# Shaping a nanobody against an AraC effector-binding domain

The starting design was a nanobody modelled with all three CDR loops against an AraC effector-binding domain-containing protein from Serinicoccus.

Target sequence: MTEHAPALVTVDPRHAAVVSGLGLPAEEVRSFFDSAFRTLHRQLESQHLTPAGPAFAWFLGPPGDTTDVQVGHEIDLSFVPTAPVDTLQLPGGQAAQLVHEGSYDDLGRSWQRLVDWVRSQGLDSGGGLLEEYLTEPGPDVDPDTVRTRLSWFVTRQE

Starting nanobody: QVQLVESGGGLVQAGGSLRLSCAASGFDLFFSNTYWYRQAPGKEREWVAAIKGMGRGTEYADSVKGRFTISRDNAKNTVYLQMNSLKPEDTAVYYCYVDSTGEYWGQGTQVTVSA

Predicted complex (target, then binder):
Amino acid sequence: MTEHAPALVTVDPRHAAVVSGLGLPAEEVRSFFDSAFRTLHRQLESQHLTPAGPAFAWFLGPPGDTTDVQVGHEIDLSFVPTAPVDTLQLPGGQAAQLVHEGSYDDLGRSWQRLVDWVRSQGLDSGGGLLEEYLTEPGPDVDPDTVRTRLSWFVTRQE
Amino acid sequence: QVQLVESGGGLVQAGGSLRLSCAASGFDLFFSNTYWYRQAPGKEREWVAAIKGMGRGTEYADSVKGRFTISRDNAKNTVYLQMNSLKPEDTAVYYCYVDSTGEYWGQGTQVTVSA
């Protein structure tokens, strides 16, 4: 097993640029990610800016047969968004985190492990779900070495 | 304890429809890749459809594209297979398979499509 242990961390709020995909059918999610990041990168390049952090996906609530997601990057306050790009503040607070090493097809195993850990810790699991893509994409990247940070925002129960 | 329970099978005339259900307990289907497979008598088990965890997409075998739709209801922790325009060659036992913290199979539900 080449995975990190789950841990509870405190994170700061972060200023981010995102593209929102609301009510996405499951079959449209991959194409949405590709289009959204292309658009965001184009706007950053036109302003001579680079992302201030890794690409991420922020999942809004539990999806049914559709998905609500915002994809984006942390960005400098100087960035001026043009539709469909908008800005938001990623929350600060406590998150349960696990770094997944391996193919994106296996992310579900790490997510379930993180969820099980959160429940075992007696934490209130009503917060959002964040995926941060730590490995830069490229044609030579070995899928088994790809790293993805999983965060589930939590609160301690009263 | 992980458990997968398929239901919704039955006898239907060609051109008809059925909706299969795969209800899970002991883990969350939202995070899991869930698959439908089928096996007709005397044939090898074949893949039919998949829904990836976290809404990462759906995939279908060529033989069912445009007729079958896989979906997930997270509140009920259940995956569905809507089967429309059914043909006699769709007759099989249908199995739910989940790749999560381990590999899990349901016991199957029979679908019979009469001419």

Numbering runs sequentially along each chain, not by an antibody scheme. Structures and binding effects alike were computed, not measured.

The nanobody's F31 and M54 rested on a hydrophobic patch formed by the target's F59, W111, V115 and L129. Around it, binder residues D28, K52, R56 and D99 made salt bridges to target R119, D105, E131 and R109, respectively. Each candidate was built on, and compared with, the best design so far, which we call the reference.

## 1. F31→T

This CDR1 substitution was predicted to strengthen binding, and it became the reference. Threonine gave up the ring's contacts with target V115 and L129 but kept W111, and it both packed against and hydrogen-bonded to Q112. That polar contact may have repaid the lost hydrophobic surface.

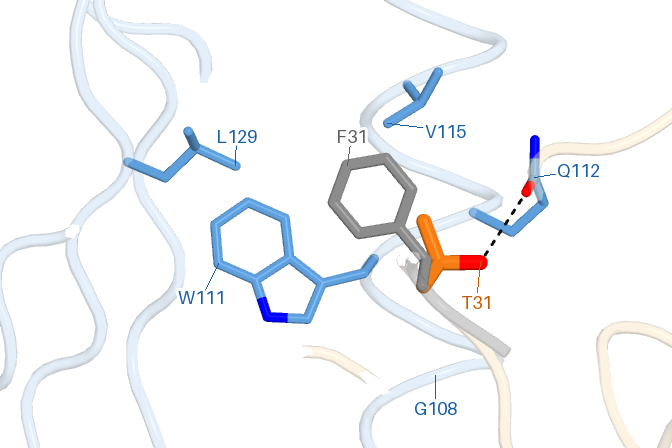
F31→T beside target W111, Q112, V115 and L129, with the old side chain gray, the new one orange and target residues blue. Throughout, dashed lines are the polar contacts of just the one model drawn; only those that persist from model to model count as bonds in the text.

## 2. G55→N

Predicted affinity decreased, so we kept the reference. This CDR2 glycine had only grazed target A26, V29, P63 and T67. The candidate could not be placed reliably, leaving the cause unclear.

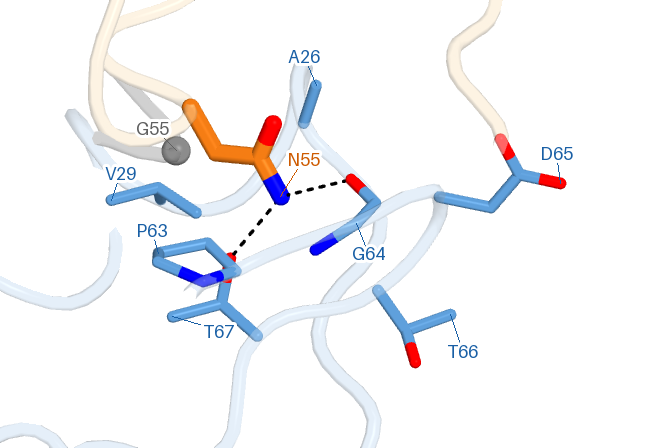
G55→N near target A26, V29, P63 and T67.

## 3. G55→N / T58→L / S100→T

Predicted binding was essentially unchanged, and the reference stayed. Here N55 packed against target A26 and P63 and hydrogen-bonded to T67 and the G64 backbone. Leucine 58 settled onto target A26 and E27, which threonine had only brushed, while T100 in CDR3 preserved a backbone hydrogen bond to target R109. The added substitutions apparently offset the cost of N55 alone.

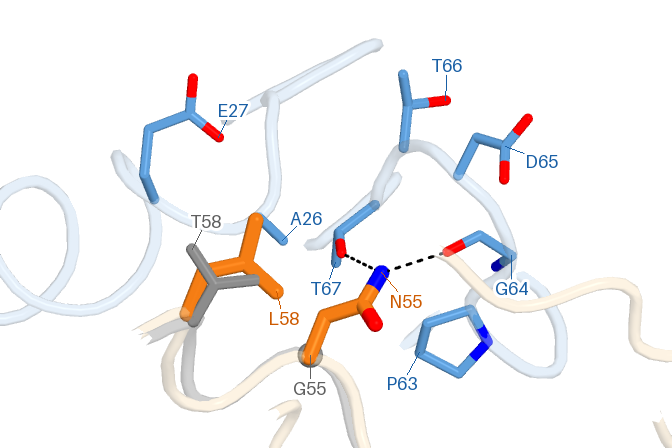
G55→N and T58→L beside target A26, E27, P63, G64 and T67.

## 4. G53→Y / G55→N / T58→L

This CDR2 trio was predicted to boost binding, and all three were carried forward. Glycine 53 had made no lasting contact, whereas tyrosine lay against target L107, G108 and W111. The binder's N55 and L58 repeated their previous contacts, and its R56 gained packing against target F33. Filling unused space with a ring plausibly helped, although tyrosine was never tested alone.

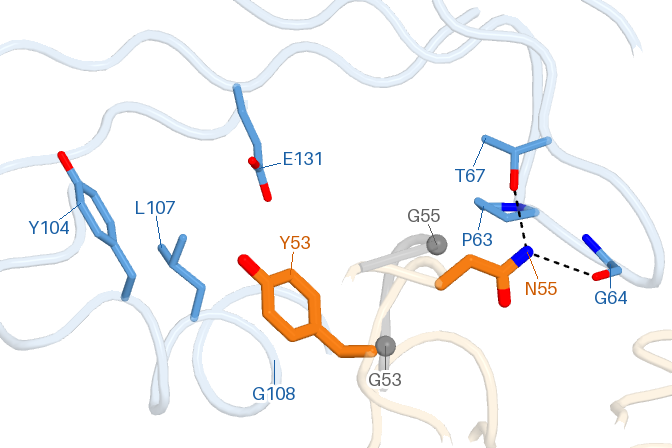
G53→Y and G55→N among target P63, G64, T67, L107 and G108.

## 5. F30→Q / T31→I / S100→A

We set this candidate aside, as it was expected to be a much weaker binder. Glutamine 30 kept target P62 but lost W152. Isoleucine 31 touched more hydrophobic surface but could not hydrogen-bond to target Q112, and A100 lacked the backbone bond to target R109. The binder's S32 gained a bond to target Q112 while D28 lost one, so no single cause stood out.

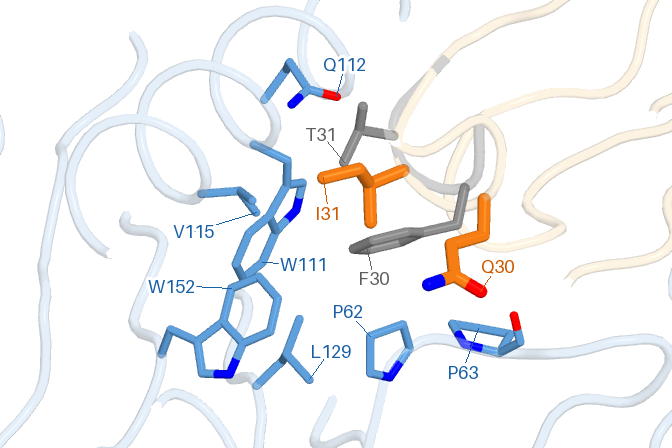
F30→Q and T31→I near target P62, W111, Q112, V115 and W152.

## 6. F27→T / D28→H / L58→K

Predicted affinity fell sharply, and the reference held. No dependable pose emerged. The binder's F27 had packed against target Q112, L58 against A26 and E27, and D28 had bonded to Q112 and R119. Losing the acid opposite that arginine was one possible cause among several.

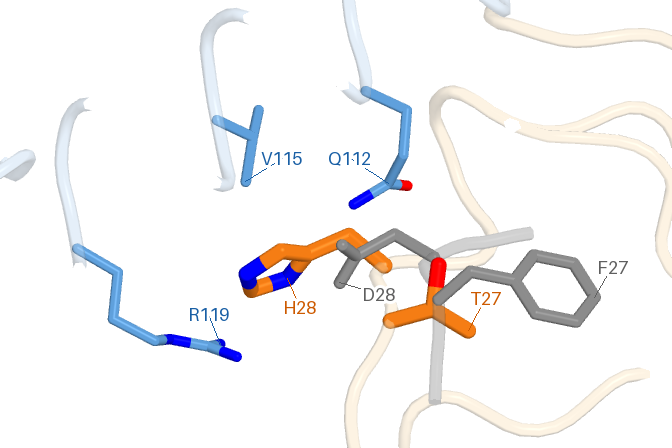
F27→T and D28→H near target Q112, V115 and R119.

## 7. D99→G

This single CDR3 substitution was predicted to weaken binding greatly and was dropped. The complex became uncertain. Glycine removed the salt bridge to target R109 and may also have loosened the loop.

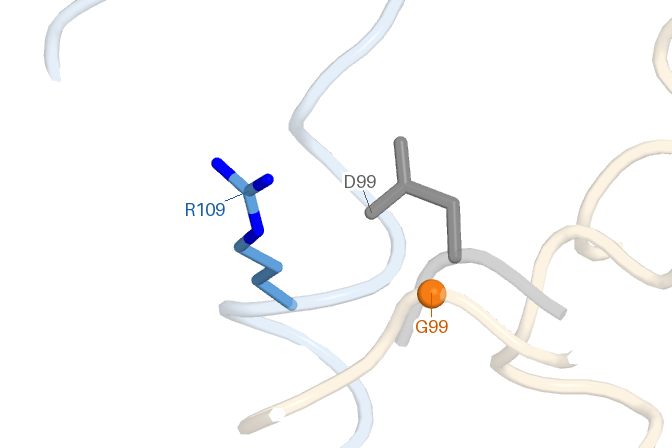
D99→G opposite target R109.

## 8. N33→Y / R56→E

Together these were predicted to diminish binding severely, and neither was kept. No trustworthy pose was found. The binder's N33 had hydrogen-bonded to the target's D105 backbone, while R56 had engaged target F33, E131 and Y133. Glutamate would face E131 with a like charge, though the bulky tyrosine may also have contributed.

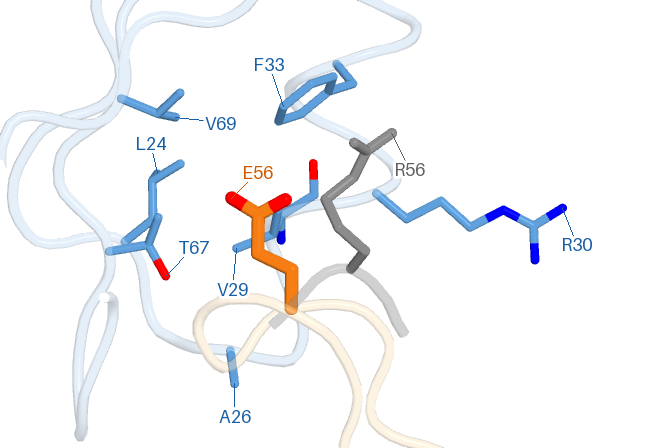
R56→E, laid onto the earlier design's pose, near target V29, R30 and F33.

## 9. T31→Q

A steep drop in predicted affinity left the reference in place. Threonine had fitted against target W111 and Q112, whereas the glutamine candidate had no convincing pose. Glutamine can also hydrogen-bond, so polarity alone was apparently not enough here.

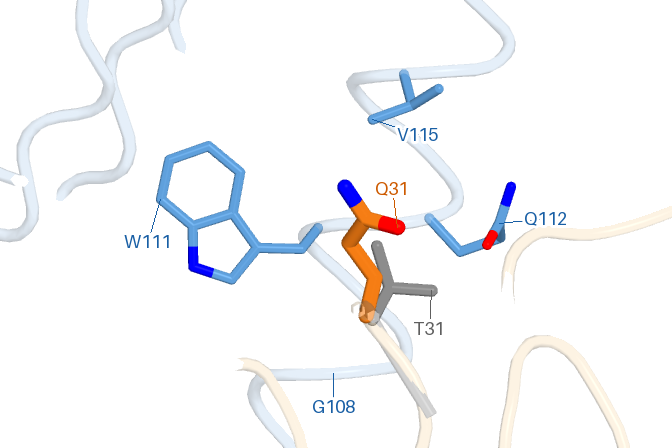
T31→Q beside target G108, W111, Q112 and V115.

## 10. Y53→N / L58→K / E59→Y

Binding was predicted to weaken substantially, and we discarded the candidate. New polar contacts did form: binder N53 with the target's Y104 and D105 backbone, K58 with target D65, and Y59 with target R30. However, position 53 lost target L107 and W111, and binder R56 lost target F33 and Y133. The new bonds seemingly could not replace that fit.

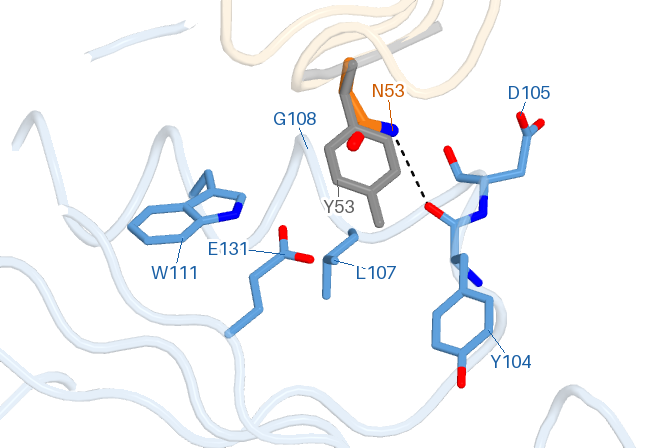
Y53→N among target Y104, D105, L107, G108 and W111.

## 11. F30→P

Proline was expected to give a far weaker binder and was not retained. It still touched target P62 but lost W152, and neighboring T31 stopped packing against target Q112. Its constrained backbone, with no amide hydrogen, may have distorted CDR1.

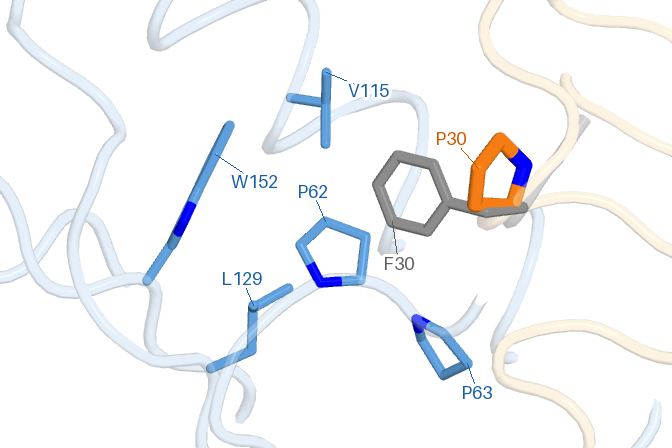
F30→P near target P62, P63 and W152.

## 12. T31→F / N55→L / L58→T

Predicted affinity decreased markedly, so the reference remained. The binder's F31 regained target V115 and L129 at the cost of the Q112 hydrogen bond. Leucine 55 only packed against target T67, forfeiting both of asparagine's hydrogen bonds, and T58 barely reached target A26 and E27. A looser CDR2 grip was a plausible explanation.

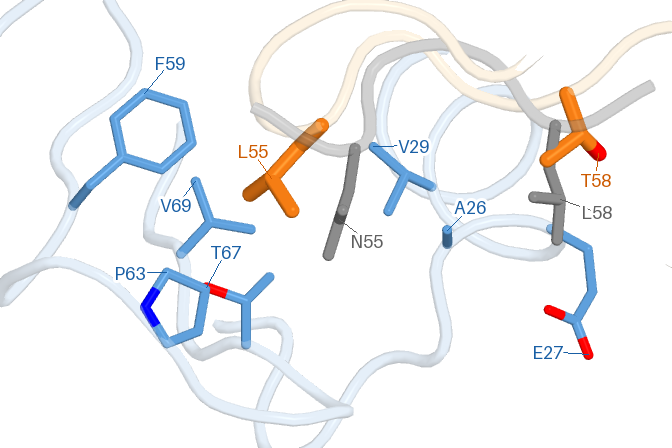
N55→L and L58→T near target A26, E27, P63 and T67.

## 13. D28→E / T31→F / N33→H

These three were predicted to diminish binding and were left behind. Glutamate 28 kept the salt bridge to target R119 but lost the side-chain hydrogen bond to Q112, as did position 31. Histidine 33 preserved the bond to the target's D105 backbone. Losing both links to the glutamine may have mattered.

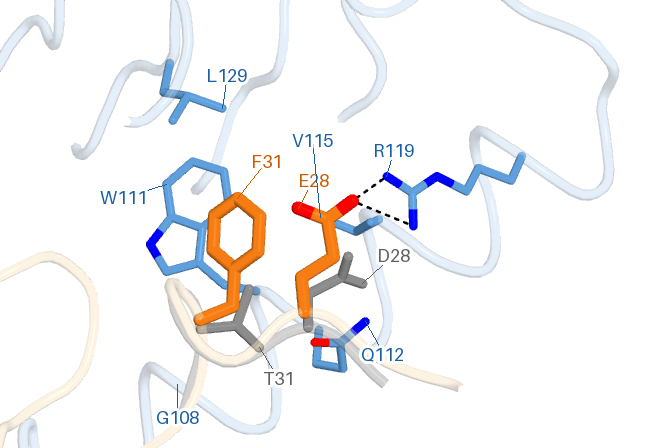
D28→E and T31→F beside target W111, Q112, V115 and R119.

## 14. T31→F / S100→T

Predicted affinity increased, making this the reference. The binder's F31 again spanned target W111, Q112, V115 and L129, while T100 kept the backbone bond to target R109. This reversed the first candidate's substitution, suggesting that the preference at 31 depended on the rebuilt CDR2 or on T100. The contacts did not settle which.

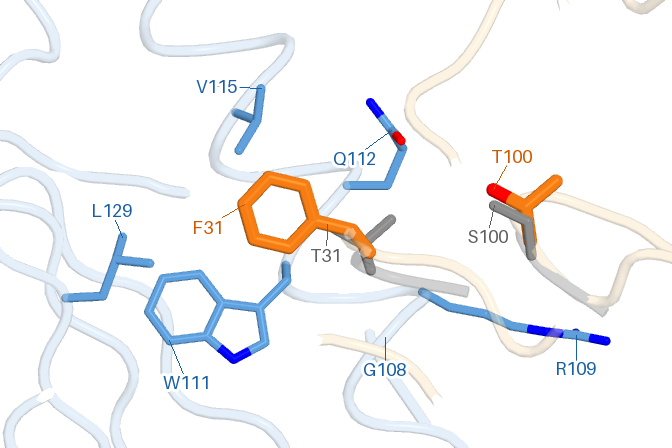
T31→F and S100→T near target R109, W111, V115 and L129.

## 15. F30→V

Valine was predicted to strengthen binding and was adopted. It packed against both target P62 and P63, where phenylalanine had by now touched only P63. The binder's F31 also reached target W152, and its M54 and framework R72 regained target P63. A compact hydrophobic residue, without proline's backbone constraint, may have let its neighbors settle closer.

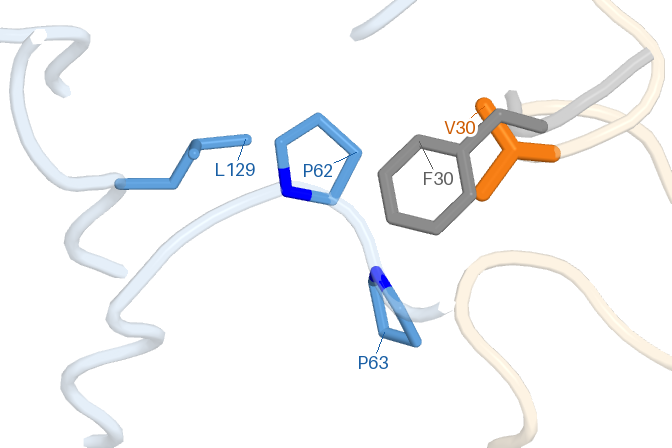
F30→V beside target P62, P63 and L129.

## 16. R56→K

Lysine left predicted binding about the same, so arginine stayed. It preserved the salt bridge to target E131 and packing against F33, while trading the Y133 hydrogen bond for F59 packing and a backbone bond to target R30. Either long, positive side chain seemed to suit this site.

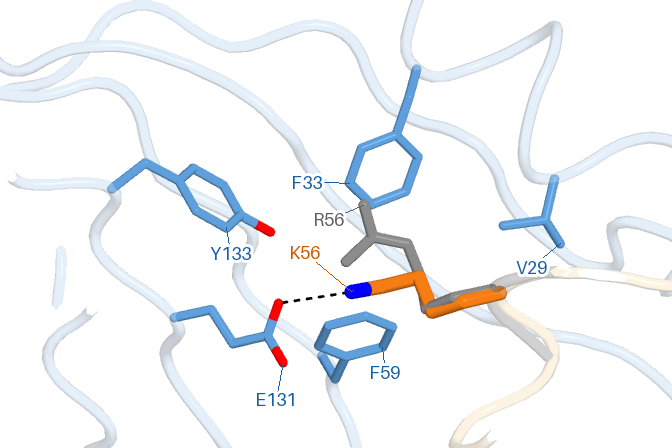
R56→K among target F33, F59, E131 and Y133.

## What this target wants

The best design was candidate 15, carrying F30→V / G53→Y / G55→N / T58→L / S100→T. It had a confidently modelled interface and was expected to be a much stronger binder than the start.

Final nanobody: QVQLVESGGGLVQAGGSLRLSCAASGFDLVFSNTYWYRQAPGKEREWVAAIKYMNRGLEYADSVKGRFTISRDNAKNTVYLQMNSLKPEDTAVYYCYVDTTGEYWGQGTQVTVSA

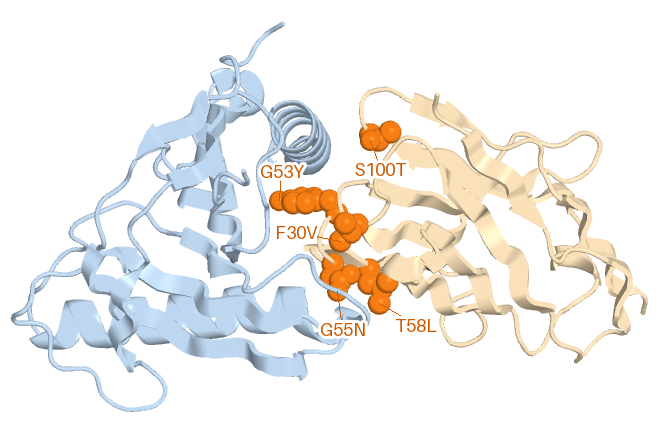
The final complex, with the target pale blue, the binder pale orange and side chains that differ from the start as orange spheres.

The predictions favored a hydrophobic center, with binder F31, Y53 and M54 around target W111 and a compact V30 against target P62 and P63. Threonine also served at 31, depending on its surroundings. At the edge, binder L58 covered target A26 and E27, and N55 bonded to target G64 and T67, though asparagine was unfavorable when introduced alone.

Around that center, the favored designs kept complementary charges: binder D28 for target R119, K52 for D105, arginine or lysine at 56 for E131, and D99 for R109. The clearest substitutions to avoid were proline at 30, glutamine at 31 and glycine at 99. With less certainty, the predictions also argued against reversing the charge at 56 or trading the ring at 53 for a small polar side chain.